# A nanobody against a Legionella isomerase

The target is the putative 5-carboxymethyl-2-hydroxymuconate Delta-isomerase from Legionella.

Target sequence: MPHLTLEYSSNIIEKDKLLSFFSECHAILATSLPANLASCKSRALCSDIFYIADGDSKHAFIHLDIKVMAGRSDETLQSTAHQLMELLNIYFEESMKKFQLQISIEISELGEFFLKSTR

Starting nanobody, numbered sequentially along the chain: QVQLQESGGGLVQAGGSLRLSCAKSGRSSNILSMGWFRQAPGKEREFVAAILWSAGITNYADSVKGRFTILRDKGMNTAYLQMNSLEPEDTAVYYCAASNYVRLREEQVDFWGQGTQVTVSS

A model of the two together, with the target as the first chain:
């Protein structure tokens, strides 16, 4: 049951491509973890007010947070993060050219008290 | 097991056009990217174009940008490479490639086609 959250600074250019980006993220997760495609859920959060390093307007950020069910090896999680980082570089190329863009990914396991509706 | 069947090569005059096709068959649901590489005589195989299977996002080698277009038809499980404004330097064997990775790198290609000769005469 992967949950994806993409946080980004409001100066990012590719906002019209986020649904397509999430679609490809879900394809990666279905292949790499693997995950059930039907259980993948994504949302985007825009940071309208942000401050990076020295505050220069050249700075931008994207952070992808992914929470997954426990039970995958470190190698599987590392491979998955690598594919998602490559996808981020593909999708946000214009922002990378215009800004000093910092991109980060974190994959973590859902906590021990995670519940989901069974029906 | 994924199998790739290529078609569409041949001989064409400089300035002409060709369209390559690559149909994937078998259990291909794990394919995240498809594309083409080419190998001219005496040279190393080089990247030409790639497409993300789900999203349709494309990328191209600098040498073919503006002249080549990669497309896919999900219903036909087929990728196409439309090659326009062909030059003698485009002469090569073109190999369809498919990968379980989003970036189509030669060392990470999981399946290769048989190769299709494209010859551009001056």
């Amino acid at each position: 049951m992967p949950h994806l959250t993409l946080e980004y600074s409001s100066n990012i250019i590719e906002k019209d491509k986020l649904l397509s980006f999430f679609s490809e993220c879900h394809a990666i997760l279905a292949t790499s973890l693997p995950a059930n495609l039907a259980s993948c859920k994504s949302r985007a959060l825009c940071s309208d007010i942000f401050y990076i390093a020295d505050g220069d307007s050249k700075h931008a950020f994207i952070h992808l947070d992914i929470k997954v069910m426990a039970g995958r090896s470190d190698e599987t999680l590392q491979s998955t993060a690598h594919q998602l980082m490559e996808l981020l570089n593909i999708y946000f190329e214009e922002s990378m050219k215009k800004f000093q863009l910092q991109i980060s990914i974190e994959i973590s396991e859902l906590g021990e008290f995670f519940l989901k509706s069974t029906r | 097991q994924v199998q790739l069947q290529e078609s569409g090569g041949g001989l064409v005059q400089a300035g002409g056009s060709l369209r390559l096709s690559c149909a994937k068959s078998g259990r291909s649901s794990n394919i995240l990217s498809m594309g083409w590489f080419r190998q001219a005589p005496g040279k190393e195989r080089e990247f030409v174009a790639a497409i993300l299977w789900s999203a349709g996002i494309t990328n191209y080698a600098d040498s073919v940008k503006g002249r080549f277009t990669i497309l896919r038809d999900k219903g036909m499980n087929t990728a196409y490479l439309q090659m326009n404004s062909l030059e003698p330097e485009d002469t090569a064997v073109y190999y369809c490639a498919a990968s379980n990775y989003v970036r189509l790198r030669e060392e990470q290609v999981d399946f290769w086609g048989q190769g299709t000769q494209v010859t551009v005469s001056s």

All structures here are computed models, and all binding outcomes are predictions drawn from them rather than measurements.

## Position 32 and the neighboring loops

The L32S and R103K variant, set against the starting design, is a weaker predicted binder. In the binder's CDR1, L32 rests against target A27 and I28, while R103 in CDR3 lies along target I90 and forms a salt bridge with target E86. The variant cannot be placed reliably on the target, so its contacts are unknown. Serine gives up nonpolar surface and lysine keeps the charge without arginine's flat guanidinium group, and either change could matter.

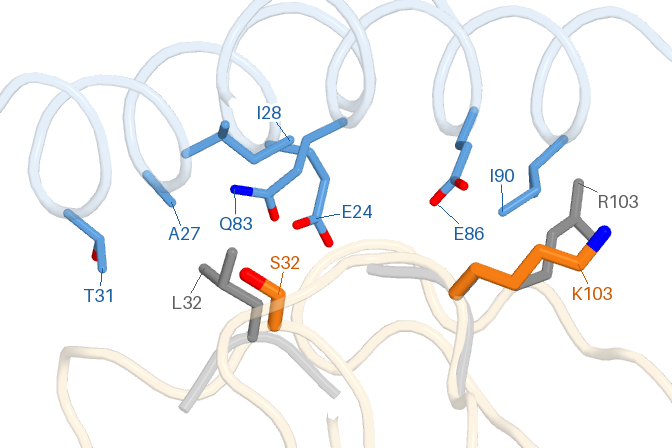
L32S and R103K near target A27, I28, E86 and I90, with old side chains gray, new ones orange and target residues blue. Here and below, any dashes link polar atoms that lie close in one sampled model; some don't hold up in repeat predictions, and the text doesn't count them.

If L32V and S54Y are introduced instead, binding is predicted to weaken. Valine has less reach toward target A27 and I28, and tyrosine puts a large ring where binder S54, in CDR2, hydrogen-bonds to target S23. A gap or crowding is plausible, but there is no dependable model to distinguish them.

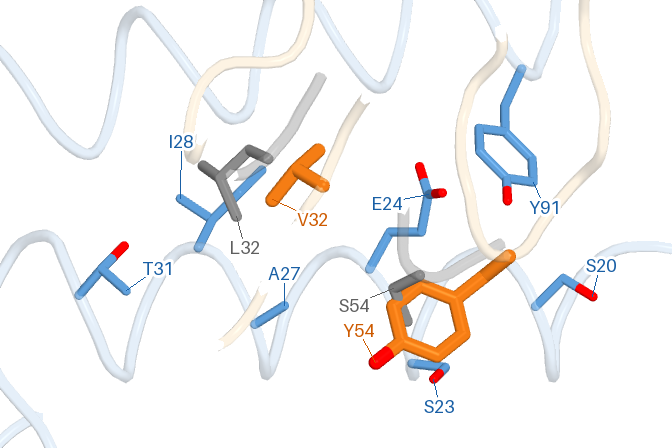
S54Y and L32V with target S23, E24, A27 and I28.

Introduce L32I and R103Y, and the result is a decline in predicted binding, so the starting design stays. Isoleucine preserves the size and nonpolar character of the side chain facing target A27 and I28, whereas tyrosine cannot form a salt bridge with target E86. The lost charge is the likelier cause, although the variant's placement is uncertain.

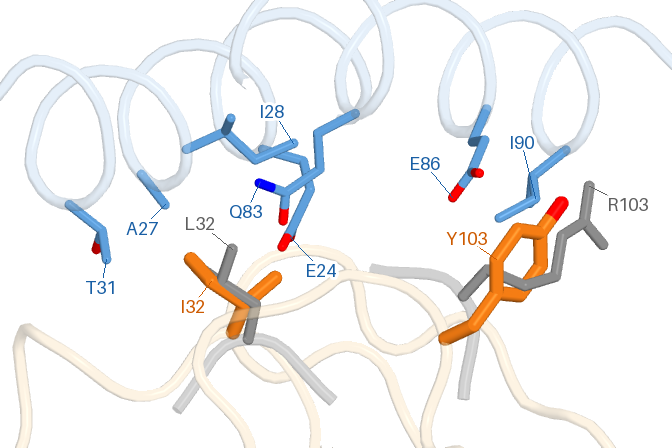
L32I and R103Y with target A27, I28, E86 and I90.

## The CDR2 turn and the contacts around it

The A55G and I57G variant is a stronger predicted binder than the starting design and becomes the best design so far. Binder G55 keeps the backbone hydrogen bond to target E24. Where I57 leaned on target Y91, G57 only grazes that residue and target E24. New hydrogen bonds join binder S54 to the backbone of target S23, and the backbone of binder G56 to target E24. The flexible glycines may let the turn wrap more closely around this glutamate.

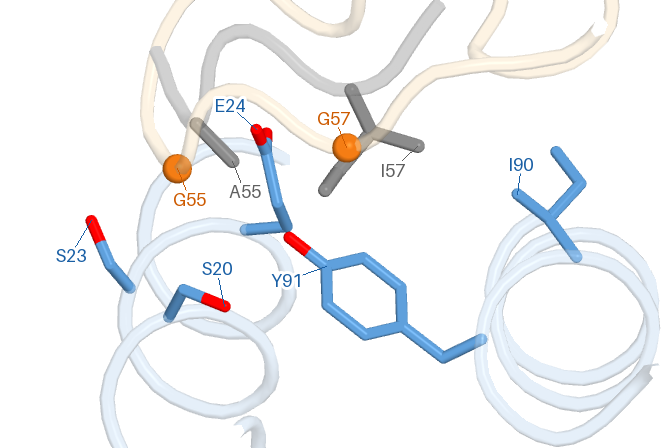
A55G and I57G with target S23, E24 and Y91.

If G57A and V102S are added to this design, binding is expected to weaken greatly, and the complex no longer models convincingly. Binder V102 nestles among target I28, E86 and L87, a largely nonpolar setting that probably suits serine poorly. Alanine at binder position 57 may also restrict the turn.

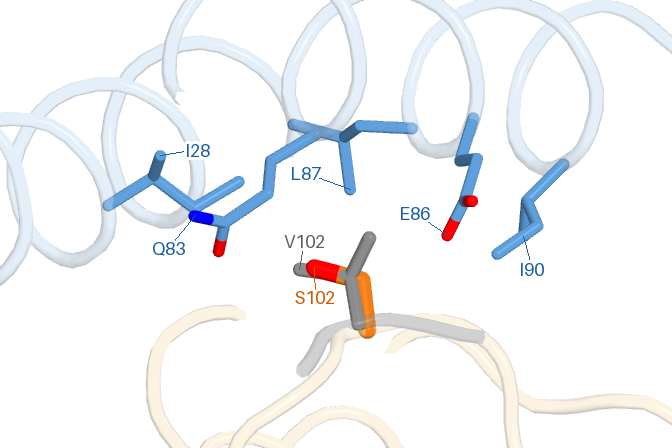
V102S among target I28, Q83, E86 and L87.

Introducing L32I and S54A brings an improvement in predicted binding, and both are carried forward. Like leucine, I32 contacts target A27 and I28. A54 gives up hydrogen bonding to target S23 but keeps its packing and backbone bond with target E24, while binder V102 gains contact with target Q83. The serine hydroxyl thus appears dispensable. L32I is evidently acceptable here, which points further toward R103Y as the earlier liability.

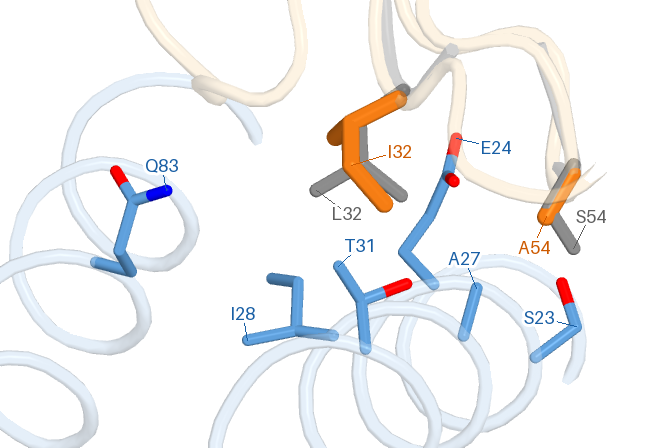
S54A and L32I with target S23, E24, A27 and I28.

The N30R and G55P variant, set against the best design so far, is a far weaker predicted binder with no trustworthy placement. Proline lacks the backbone NH that G55 can offer target E24, and it stiffens the turn. Arginine also adds bulk and charge where binder N30 meets target T31, so both mutations may contribute.

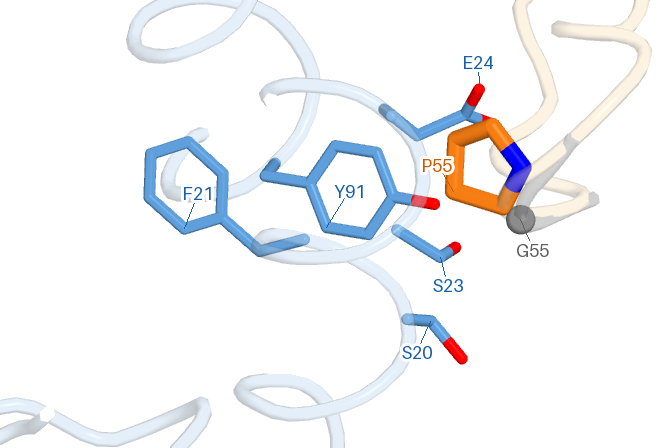
G55P, laid onto the earlier design's pose, near target S20, S23 and E24.

## The CDR3 side and the flanks of CDR2

If L52G and R105Q are introduced, predicted binding falls sharply. Binder L52 lies against target E24, I90 and Y91, and binder R105 pairs with the charge of target E86. The new contacts cannot be determined, but glycine removes the packing side chain and glutamine the positive charge, either of which could explain the fall.

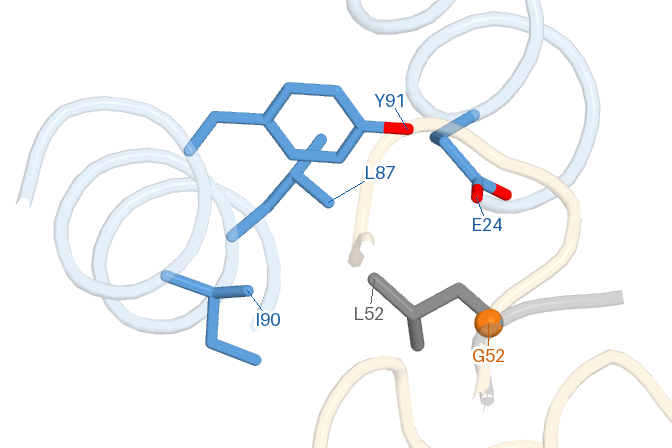
L52G, laid onto the earlier design's pose, with target E24, I90 and Y91.

Introduce W53H and R105H, and a large decline in predicted binding follows, again without a reliable complex. Binder W53 only brushes target E24, though it may support its own loop. Histidine is shorter than arginine and mostly neutral, making it a poor partner for target E86. This variant and the previous one both lose R105, which suggests, without isolating it, that its salt bridge matters.

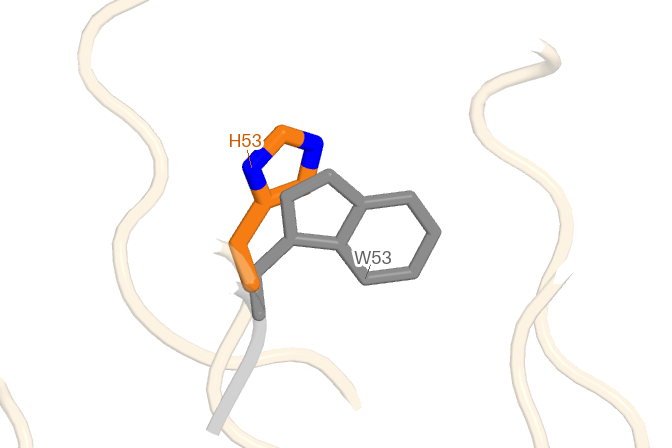
The binder's W53H mutation, with no target residue close enough to be drawn.

The Q108N variant is a stronger predicted binder than the best design so far and replaces it. Neither glutamine nor the shorter asparagine makes lasting contact with the target from this CDR3 position. The gain belongs to this single mutation, but the contacts do not explain it.

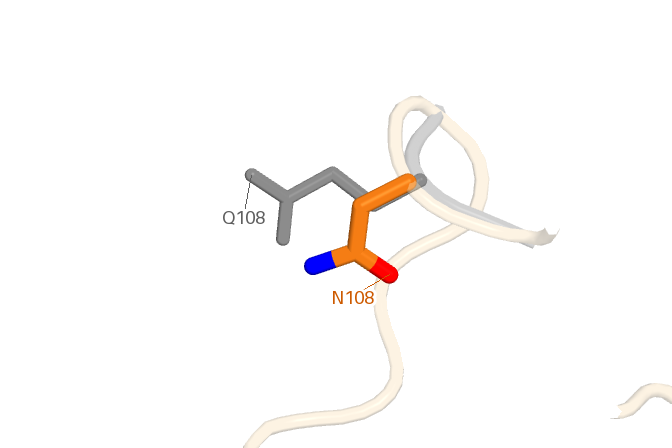
The binder's Q108N mutation, with no target residue near enough to show.

If S29R and Y101K are introduced, binding is predicted to weaken. Binder S29 lightly touches target T31, whereas R29 finds no steady partner. K101 still lies against target Q83, as Y101 did, but a flexible, charged chain may be a poorer packing surface than an aromatic ring.

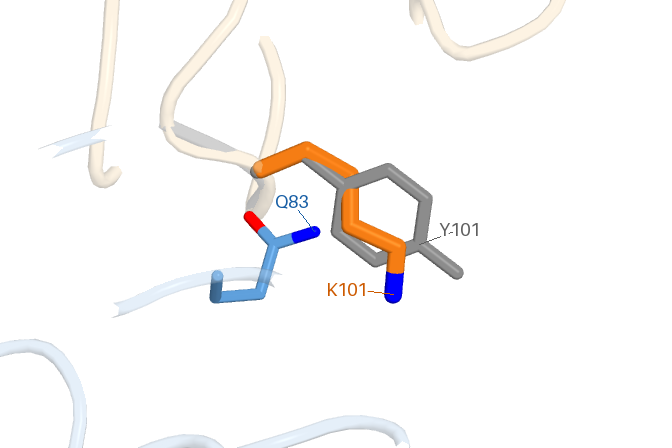
Y101K beside target Q83.

Introducing N100H and V102P gives a steep decline in predicted binding. Binder N100 skims target T31 and Q83, and histidine keeps only the latter contact. P102 still meets target I28 and Q83, but loses valine's packing against target E86 and L87 and its backbone hydrogen bond to target Q83.

Although binder L52 gains contact with target L87, binder R103 loses its salt bridge to target E86, and binder G57 loses a backbone bond it has by now formed with target E24. Proline's constrained backbone may be shifting the wider interface.

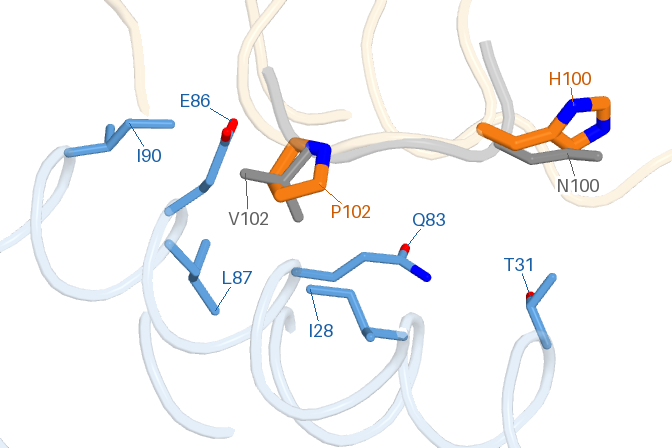
V102P and N100H with target I28, T31, Q83, E86 and L87.

The N59H and L104M variant, compared with the best design so far, is a stronger predicted binder, and both mutations are kept. Binder N59 scarcely reaches target I90, while the larger H59 settles against it and binder L52 loses its own contact there. Binder position 104 has no persistent target contact before or after. The histidine packing is the visible explanation, but an indirect contribution from methionine remains possible.

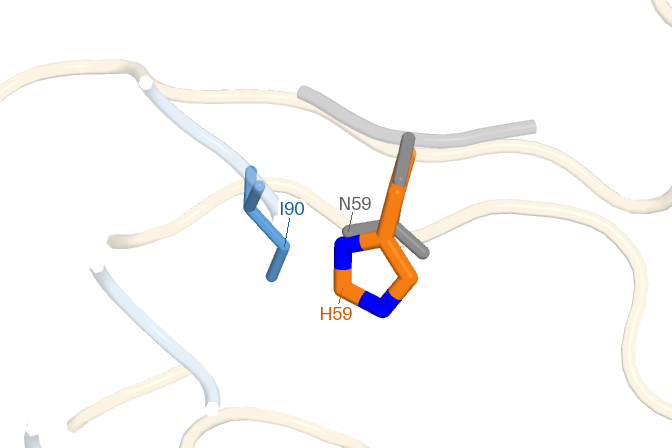
N59H beside target I90.

## The surface around target E24 and Y91

If N30R and L52Y are introduced, binding is expected to weaken greatly, and no dependable arrangement emerges. Binder L52 sits against target E24, where a tyrosine ring may not fit. However, N30R, facing target T31, also appears in an earlier large decline and could be responsible.

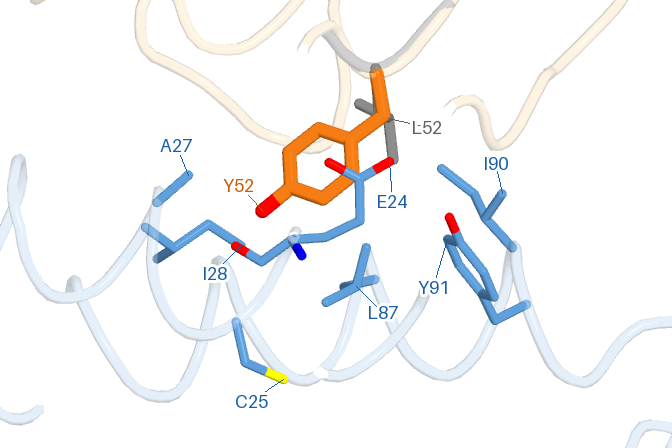
L52Y, laid onto the earlier design's pose, among target E24, I28, L87 and Y91.

Introduce G55N alone, and the result is a large drop in predicted binding. Binder G55 hydrogen-bonds to target E24 through its backbone. Asparagine could in principle do the same, yet the variant cannot be positioned with confidence. The turn probably has little room for this side chain or needs glycine's conformational freedom.

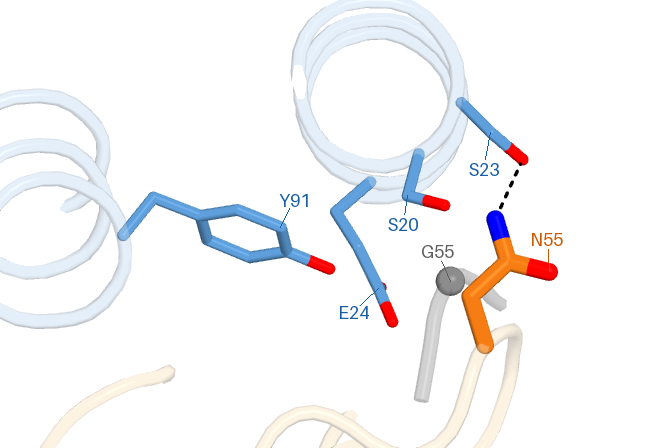
G55N with target S20, S23, E24 and Y91.

The G55R and G56A variant is a far weaker predicted binder than the best design so far. Both binder glycines bond to target E24 through the backbone. Their replacements' contacts are uncertain, but added side chains plausibly crowd or distort the turn, in keeping with G55N.

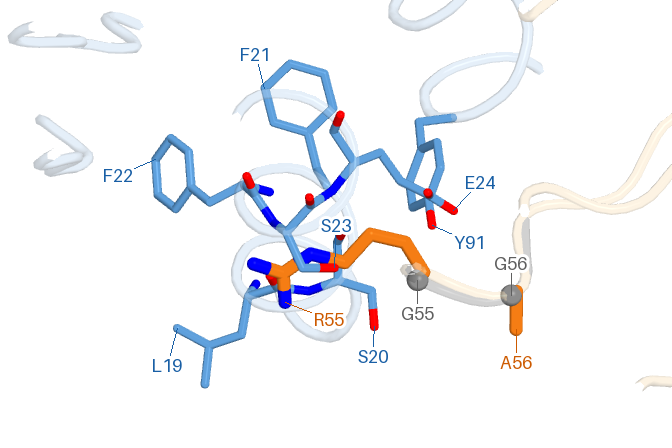
G55R and G56A, laid onto the earlier design's pose, near target S20, E24 and Y91.

If L52Y and G57D are introduced, predicted binding weakens sharply, with no credible model of the complex. The backbone of binder G57 now hydrogen-bonds to target E24 and Y91, so aspartate would bring a negative charge close to the glutamate. Repulsion there, crowding by tyrosine at binder position 52, or both could account for the loss.

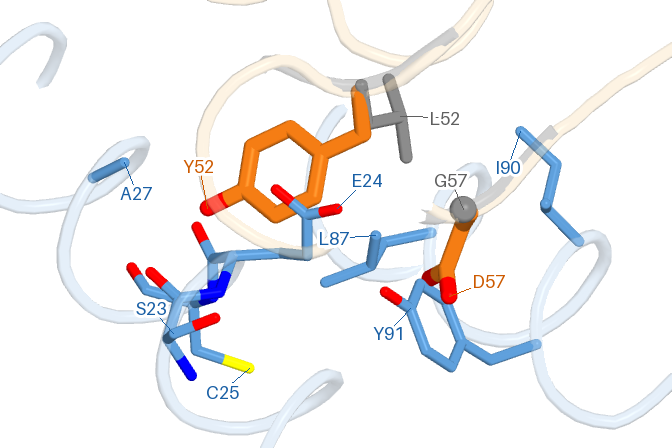
L52Y and G57D, laid onto the earlier design's pose, with target E24, I90 and Y91.

## The interface as a whole

The best design overall carries L32I, S54A, A55G, I57G, N59H, L104M and Q108N. It is predicted to bind far better than the starting nanobody, and its interface is modeled with confidence.

Final sequence: QVQLQESGGGLVQAGGSLRLSCAKSGRSSNIISMGWFRQAPGKEREFVAAILWAGGGTHYADSVKGRFTILRDKGMNTAYLQMNSLEPEDTAVYYCAASNYVRMREENVDFWGQGTQVTVSS

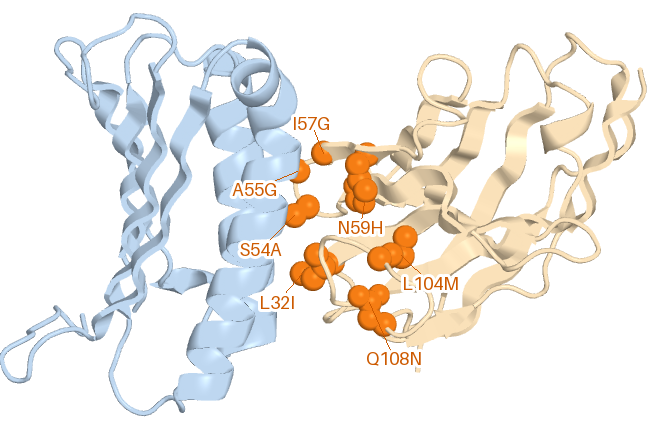
The final complex, with the target pale blue, the binder pale orange and side chains that differ from the start as orange spheres.

The predictions favor a compact CDR2 turn that offers its backbone to target E24 and Y91, with alanine at binder position 54 and glycines at 55 to 57. They also favor aliphatic side chains against the target's helices: binder I32 on target A27 and I28, binder L52 on target E24, and binder V102 among target I28, Q83, E86 and L87.

In the favored design, binder R103 and R105 form salt bridges with target E86, while binder Y101 and the backbone of N100 and V102 engage target Q83. Binder N30 meets target T31, and binder H59 covers target I90. The binder's framework K65, never mutated, pairs with target E93 but lies near the like charge of target K97.

The predictions disfavor bulk, charge or proline in the CDR2 turn, glycine or tyrosine at binder position 52, serine or proline at 102, and replacement of either CDR3 arginine. Only G55N and Q108N are tested alone, so the other preferences remain inferences from paired mutations.